Interviewer: Which surface of the ribonuclease P protein component from Saprospiraceae does this minibinder cover?

Target: MKRPFSFPKSQRLKNPLSISILFQSGDNVFSYPVKMVFSFEADPVCHPSFKAAVSVPKKSFKKAVDRNRLKRHMREAIRLNQSLIPVREGHTLRFIIIYAAREVLPAQQIHKAVRYLFEKLNKDEN

Starting binder: QEFFMDIDELVDIAEDLLGEEEAKKRIKMFKKEIKKESDPEEKNRLLKSFLLVLLDFIEEEEEEEQ

A model of the two together, with the target as the first chain:
Amino acid sequence: MKRPFSFPKSQRLKNPLSISILFQSGDNVFSYPVKMVFSFEADPVCHPSFKAAVSVPKKSFKKAVDRNRLKRHMREAIRLNQSLIPVREGHTLRFIIIYAAREVLPAQQIHKAVRYLFEKLNKDEN
Amino acid sequence: QEFFMDIDELVDIAEDLLGEEEAKKRIKMFKKEIKKESDPEEKNRLLKSFLLVLLDFIEEEEEEEQ
């Protein structure tokens, strides 16, 4: 079974029209030690899923082992808390979670922050 | 202020997500678009929108498993 970054090919957006739709809105939310950029985008295929990625900046963490560890924790946080990710009929949620601290913090703190990010999305459901 | 994003951060994220070669290609096109825009709020919107477009290129790496 694939992690949250493995979506069915039908959820892929490649054409210029899809890019144009993305320009309509984009929002962000912060929960130390992470931040998130997201958008709910209209999806006529009526696909109630999400597309996600995680990123850890190289300028904050020169060692690949540290970046990969943080990414694993961030991916696990998404996977274990998928039930908190809002589903909006006729839309696909697109988001990227970005590590925003300058030090490697415990996984538990990352999980807590990711849950807060998702809960924030639910409060803004409409 | 902490969440404001600039081009250098976009490049860092793009390289992290796509690798240097693919990120360079995508960033080059994006830089042309953002140069055309003089409104700071619109520039920030374009940065966020472009980040979300990068998700489409990550999925292509996953397709080789099938």

Designer: Its first and third helices lie across the target's sheet and the adjoining loops and helices. Every structure here, like every gain, loss or tie, is computed rather than measured.

Interviewer: Does the binder mutation E9Q leave binding unchanged?

Designer: No, predicted binding goes down. Glu9, in the binder's first helix, forms a salt bridge with target Lys35. Glutamine has a similar shape but no charge, which may be why the mutant cannot be placed reliably.

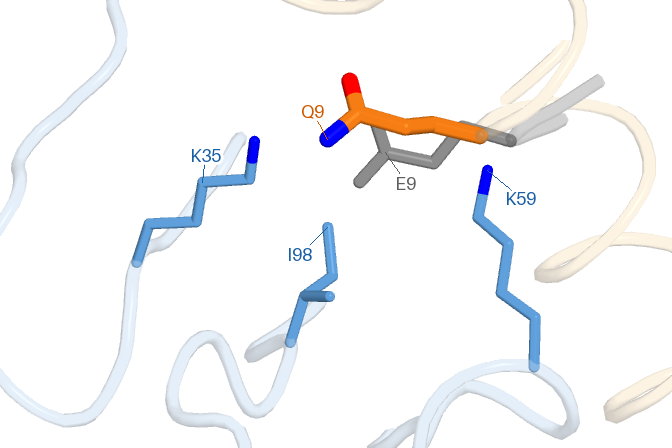
E9Q beside target Lys35, Lys59 and Ile98, with the old side chain gray, the new one orange and target residues blue. Throughout, dashed lines are the polar contacts of just the one model drawn; only those that persist from model to model count as bonds in the text.

Interviewer: Does E15I make a better binder?

Designer: No, it is predicted to be no different. First-helix Glu15 only grazes target Lys58, and isoleucine finds no lasting partner.

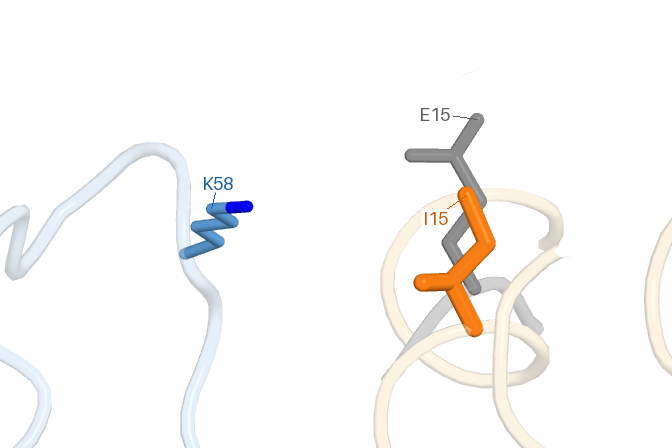
E15I beside target Lys58.

Interviewer: Where does F3I land?

Designer: Above the start in the predictions, so it becomes the baseline. Phe3, in the binder's opening loop, rests against target Asn28, Lys35, Met36 and Val37, while isoleucine holds no steady contact. The benefit may come from the accompanying shift in pose: binder Arg45 gains a hydrogen bond to the target's Gln24 backbone, and binder Lys48 one to Asn28.

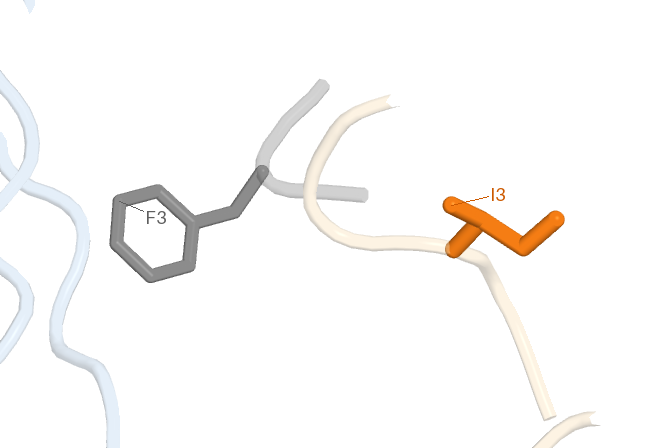
F3I, with the earlier binder overlaid on the mutant's pose.

Interviewer: What is the expected outcome of F4M/K48M/F57I?

Designer: Likely impaired. In the binder's loop, Met4 loses phenylalanine's contacts with target Asn28, Lys35 and Val37, including a backbone hydrogen bond. In the third helix, Ile57 loses touch with target Leu17, while Met48 keeps lysine's packing without its hydrogen bond to target Asn28. No single mutation can be blamed.

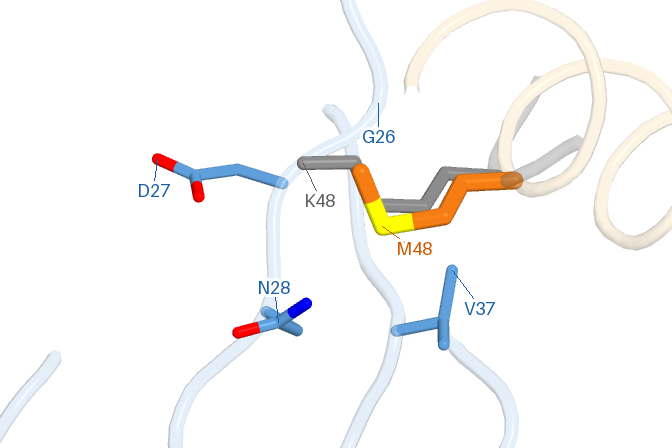
K48M beside target Gly26, Asp27, Asn28 and Val37.

Interviewer: Is binding preserved, improved or reduced with M5F/D6S/K48M?

Designer: Improved, by prediction, and all three carry forward. In the binder's loop, Phe5 settles against target Lys35 and Val37, which methionine only brushes, and position 6 stays unengaged. Met48 again lies along target Gly26 to Asn28 and Val37. The aromatic ring may cover the sheet better, but the pose also moves, and no mutation is isolated.

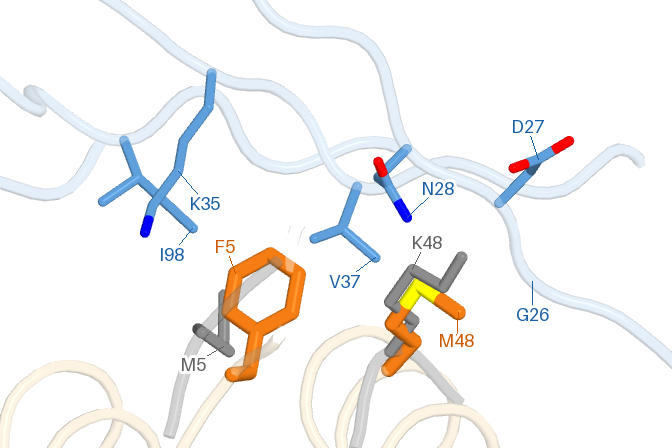
K48M and M5F with target Gly26, Asp27, Asn28, Lys35, Val37 and Ile98.

Interviewer: Briefly, what should Q1D/M29E/S49A do?

Designer: It is expected to diminish binding. The binder's first residue loses a faint contact with target Asn28, and second-helix position 29 still just reaches target Leu13. Third-helix Ala49 meets target Ile21 and Gln24, whereas serine skims Phe23. The pose shifts, separating binder Leu52 from target Phe95 and binder Leu55 from target Ala52, which may outweigh the new packing.

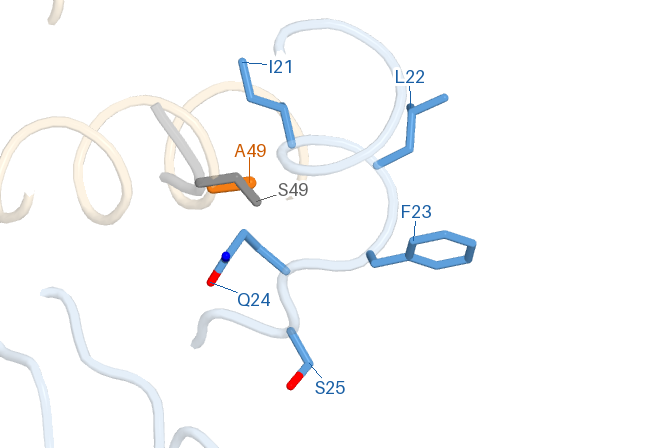
S49A beside target Ile21 through Ser25.

Interviewer: Does E9N/L17I leave binding unchanged?

Designer: No, predicted binding falls sharply. First-helix Ile17 sits more snugly against target Ala53 and Ile96 than leucine does, but the short, neutral Asn9 loses the salt bridge to target Lys35. Another, from binder Glu20 to target Lys58, disappears as the pose moves. Lost charge pairing is a plausible cause.

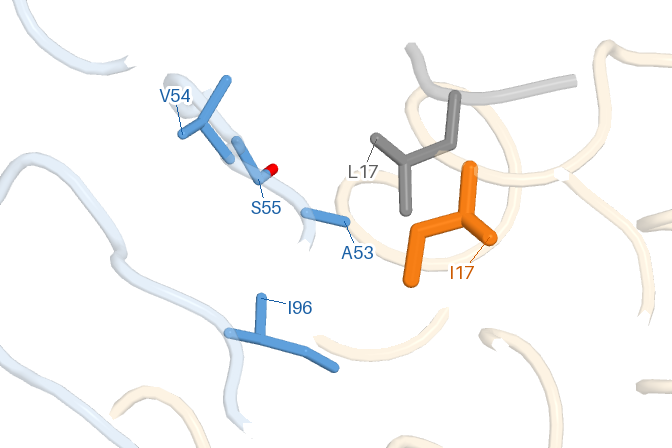
L17I beside target Ala53, Val54, Ser55 and Ile96.

Interviewer: Does I7L make a better binder?

Designer: No, it is modelled as about equal. Neither side chain at this first-helix position engages the target steadily.

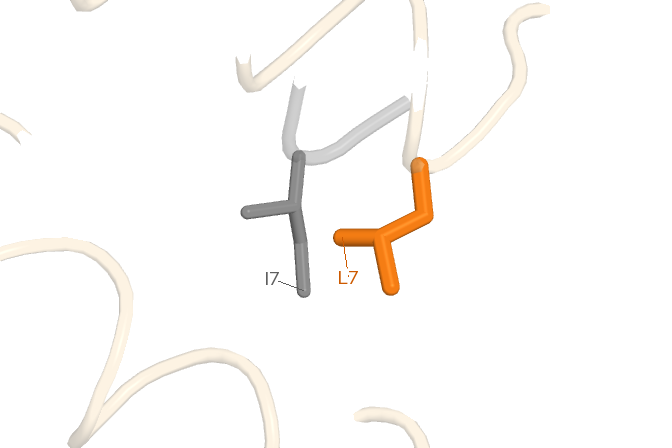
I7L, with no target residue near enough to draw.

Interviewer: Where does R45Q land against the baseline?

Designer: On par, as computed, so the binder keeps Arg45. From the third helix, arginine brushes target Phe23 and Gln24, while glutamine hydrogen-bonds to the Gly26 backbone. Losing the bridge between binder Glu20 and target Lys58 may offset that gain.

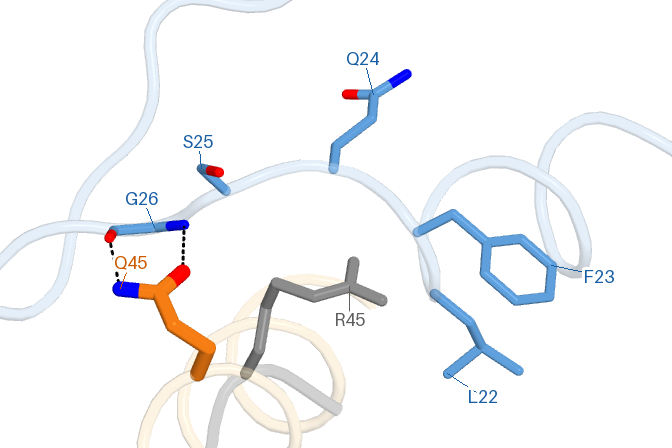
R45Q beside target Leu22 through Gly26.

Interviewer: What is the outlook for E9K/F30I?

Designer: Likely severely impaired, with no dependable pose. Binder Phe30 has no steady target contact to lose, though it could matter to the fold. Lys9 replaces the acidic partner of target Lys35 with a like charge. Repulsion is plausible, and every mutant that removes this acid fares worse.

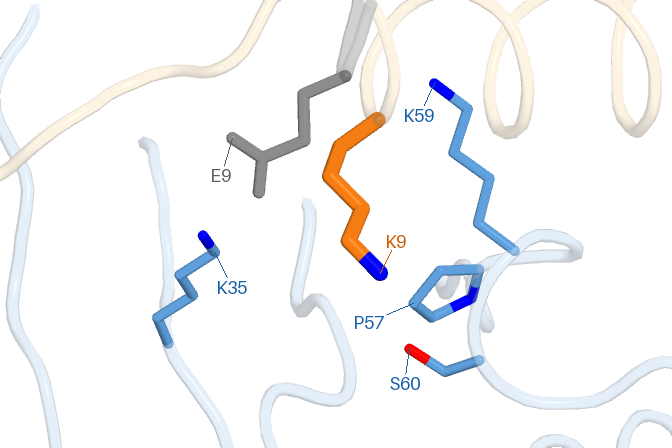
E9K overlaid on the earlier pose, near target Lys35, Pro57, Lys59 and Ser60.

Interviewer: Is binding preserved, improved or reduced with D12M/F57T?

Designer: Greatly reduced in the prediction, and the mutant's placement is uncertain. First-helix Asp12 leans on target Pro57 and hydrogen-bonds to the Lys58 backbone, a role methionine suits poorly. Binder Phe57 has no stable target contact in this baseline, but threonine could unsettle its helix, so either mutation may contribute.

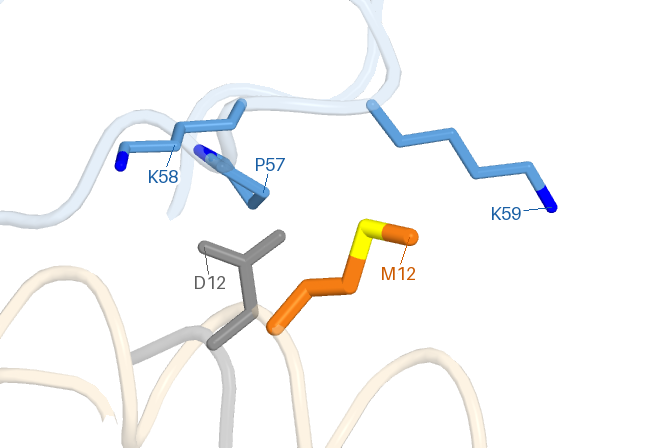
D12M beside target Pro57, Lys58 and Lys59.

Interviewer: In short, what should I13V/E42L do?

Designer: It is expected to enhance binding, and becomes the baseline. The smaller Val13 keeps isoleucine's contacts from the first helix to target Ser55 and Ile98, while third-helix position 42 stays unengaged. As the pose adjusts, target Val37 gains binder Leu51 as a neighbour and loses binder Phe5. These contacts don't clearly explain the improvement.

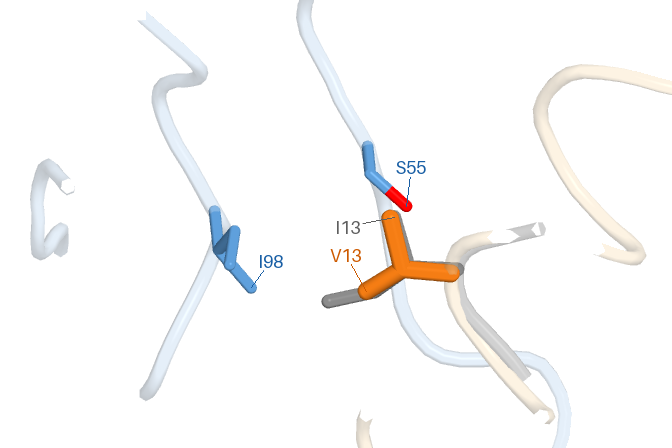
I13V beside target Ser55 and Ile98.

Interviewer: Does L52S leave binding unchanged?

Designer: No, predicted binding drops steeply. Third-helix Leu52 nestles among target Val37, Phe38, Ser39, Arg94 and Phe95, and its backbone hydrogen-bonds to Arg94. Small, polar serine probably leaves that patch of sheet unfilled, and no convincing pose emerges.

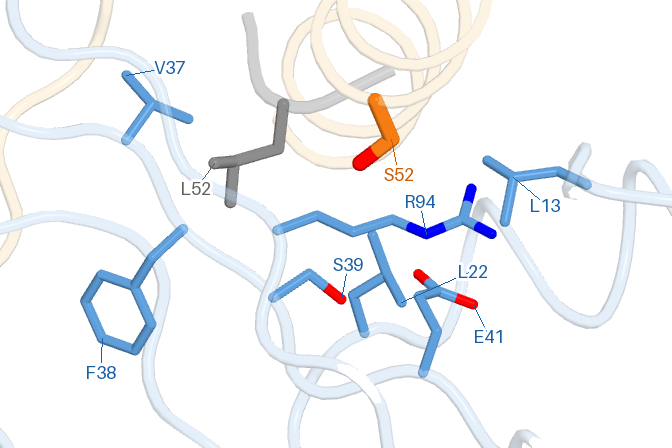
L52S with target residues including Val37, Phe38, Ser39 and Arg94.

Interviewer: Does R45F/L55F make a better binder?

Designer: No, a far worse one by prediction, without a trustworthy pose. Phenylalanine cannot replace binder Arg45's hydrogen bond to target Ser25. It may also be too bulky for the place where third-helix Leu55 fits against target Lys51 to Ala53 and Arg94 to Ile96. The two effects cannot be separated.

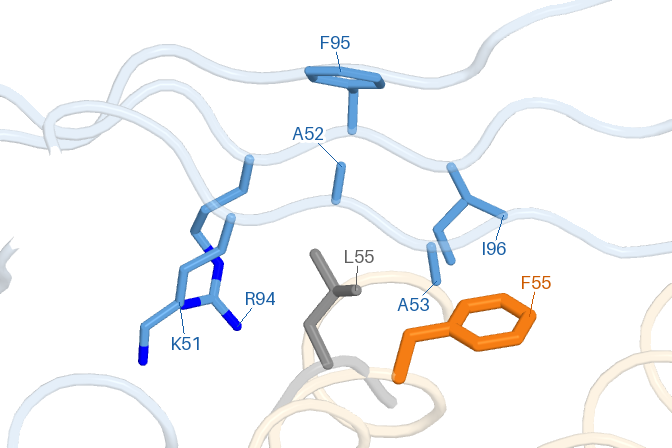
L55F overlaid on the earlier pose, with target Lys51 to Ala53 and Arg94 to Ile96.

Interviewer: Where does D12E/M48K land?

Designer: Level with the baseline in the predictions, so neither is kept. Binder Glu12 trades aspartate's contacts at target Pro57 and Lys58 for packing and a backbone hydrogen bond at Lys59. Binder Lys48 matches methionine's packing and restores the hydrogen bond to target Asn28, without evident benefit.

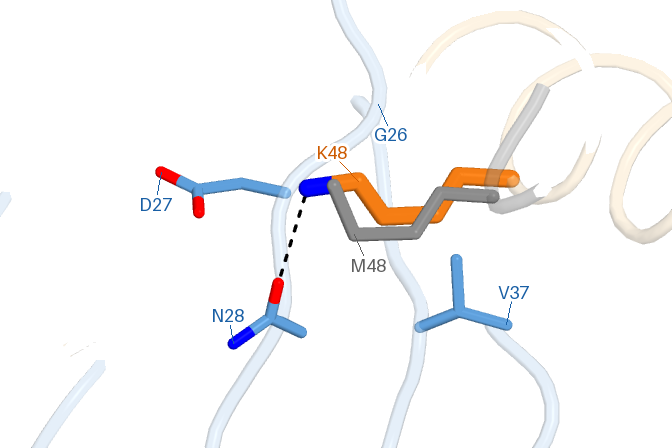
M48K beside target Gly26, Asp27, Asn28 and Val37.

Interviewer: What is expected of D12E alone?

Designer: Likely comparable, so aspartate stays. The longer acid still bonds to the target's Lys58 backbone, while resting against Lys59 instead of Pro57. This stretch seems to accept either carboxylate. The two ties also suggest that lysine and methionine serve about equally at binder position 48.

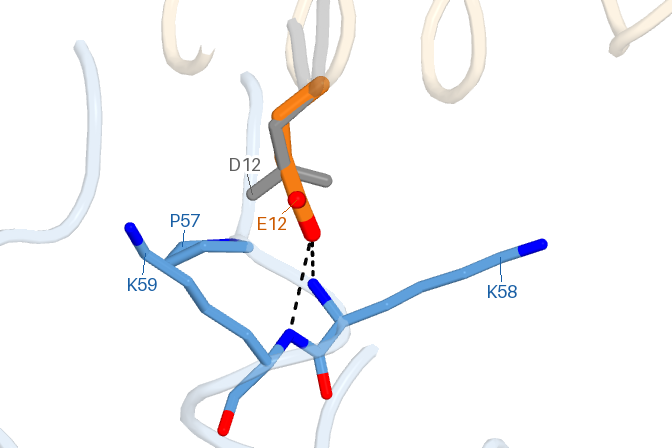
D12E beside target Pro57, Lys58 and Lys59.

Interviewer: Is binding preserved, improved or reduced with Q1D/S49A/I58R?

Designer: Preserved, as modelled, and the baseline stands. Binder position 1 stays free, and loop position 58 still grazes target Ala53. Ala49 exchanges serine's faint contacts with target Ile21 and Gln24 for packing against Leu22 and Phe23, and in the shifted pose binder Asp8 pairs with target Lys59. The earlier loss with Q1D/M29E/S49A might therefore involve M29E, though the baselines differ.

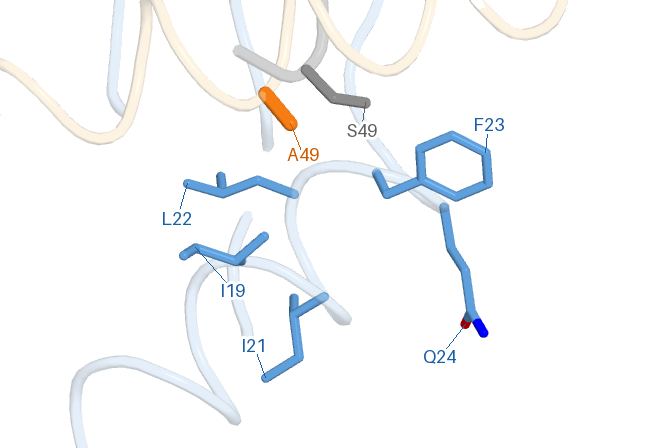
S49A beside target Ile19 and Ile21 through Gln24.

Interviewer: Which design comes out best overall?

Designer: The one carrying F3I/M5F/D6S/I13V/E42L/K48M. It is predicted to bind far better than the start, with a confidently modelled interface.

Final binder: QEIFFSIDELVDVAEDLLGEEEAKKRIKMFKKEIKKESDPELKNRLLMSFLLVLLDFIEEEEEEEQ

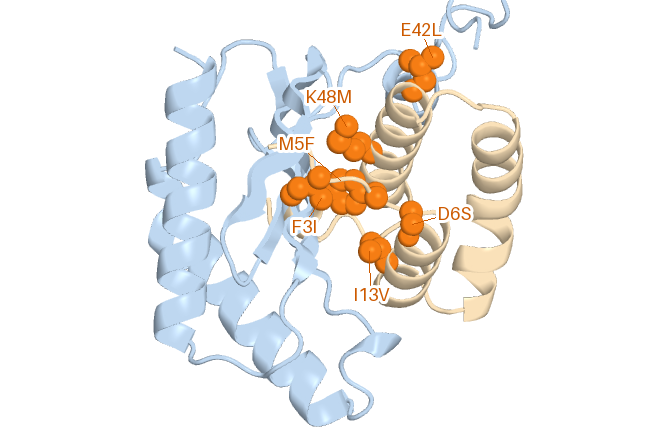
The final complex, with the target pale blue, the binder pale orange and side chains that differ from the start as orange spheres.

Interviewer: What does this target want from a binder?

Designer: Along the binder's first helix, the predictions favor acids: Glu9 for target Lys35, and aspartate or glutamate at 12 for the backbone around target Lys58. Binder Asp16 bonds to target Ser55, Val56 and Lys71, though no mutant tests it. A branched hydrophobic residue at 13 covers target Ser55 and Ile98.

On the third helix, they favor leucines at 52 and 55 against the sheet, and a long, flexible side chain at 48 beside target Asn28 and Val37. Binder Asp56, also untested, pairs with target Arg94. In the opening loop, they favor hydrophobic Ile3 and, less certainly, Phe5, both ending up against target Asn28 and Lys35.

They argue against removing the charge at binder position 9 or putting a small polar residue at 52. Judging only from combined mutations, they also discourage a nonpolar residue at 12, an aromatic ring at 55 and replacing the binder's Phe57.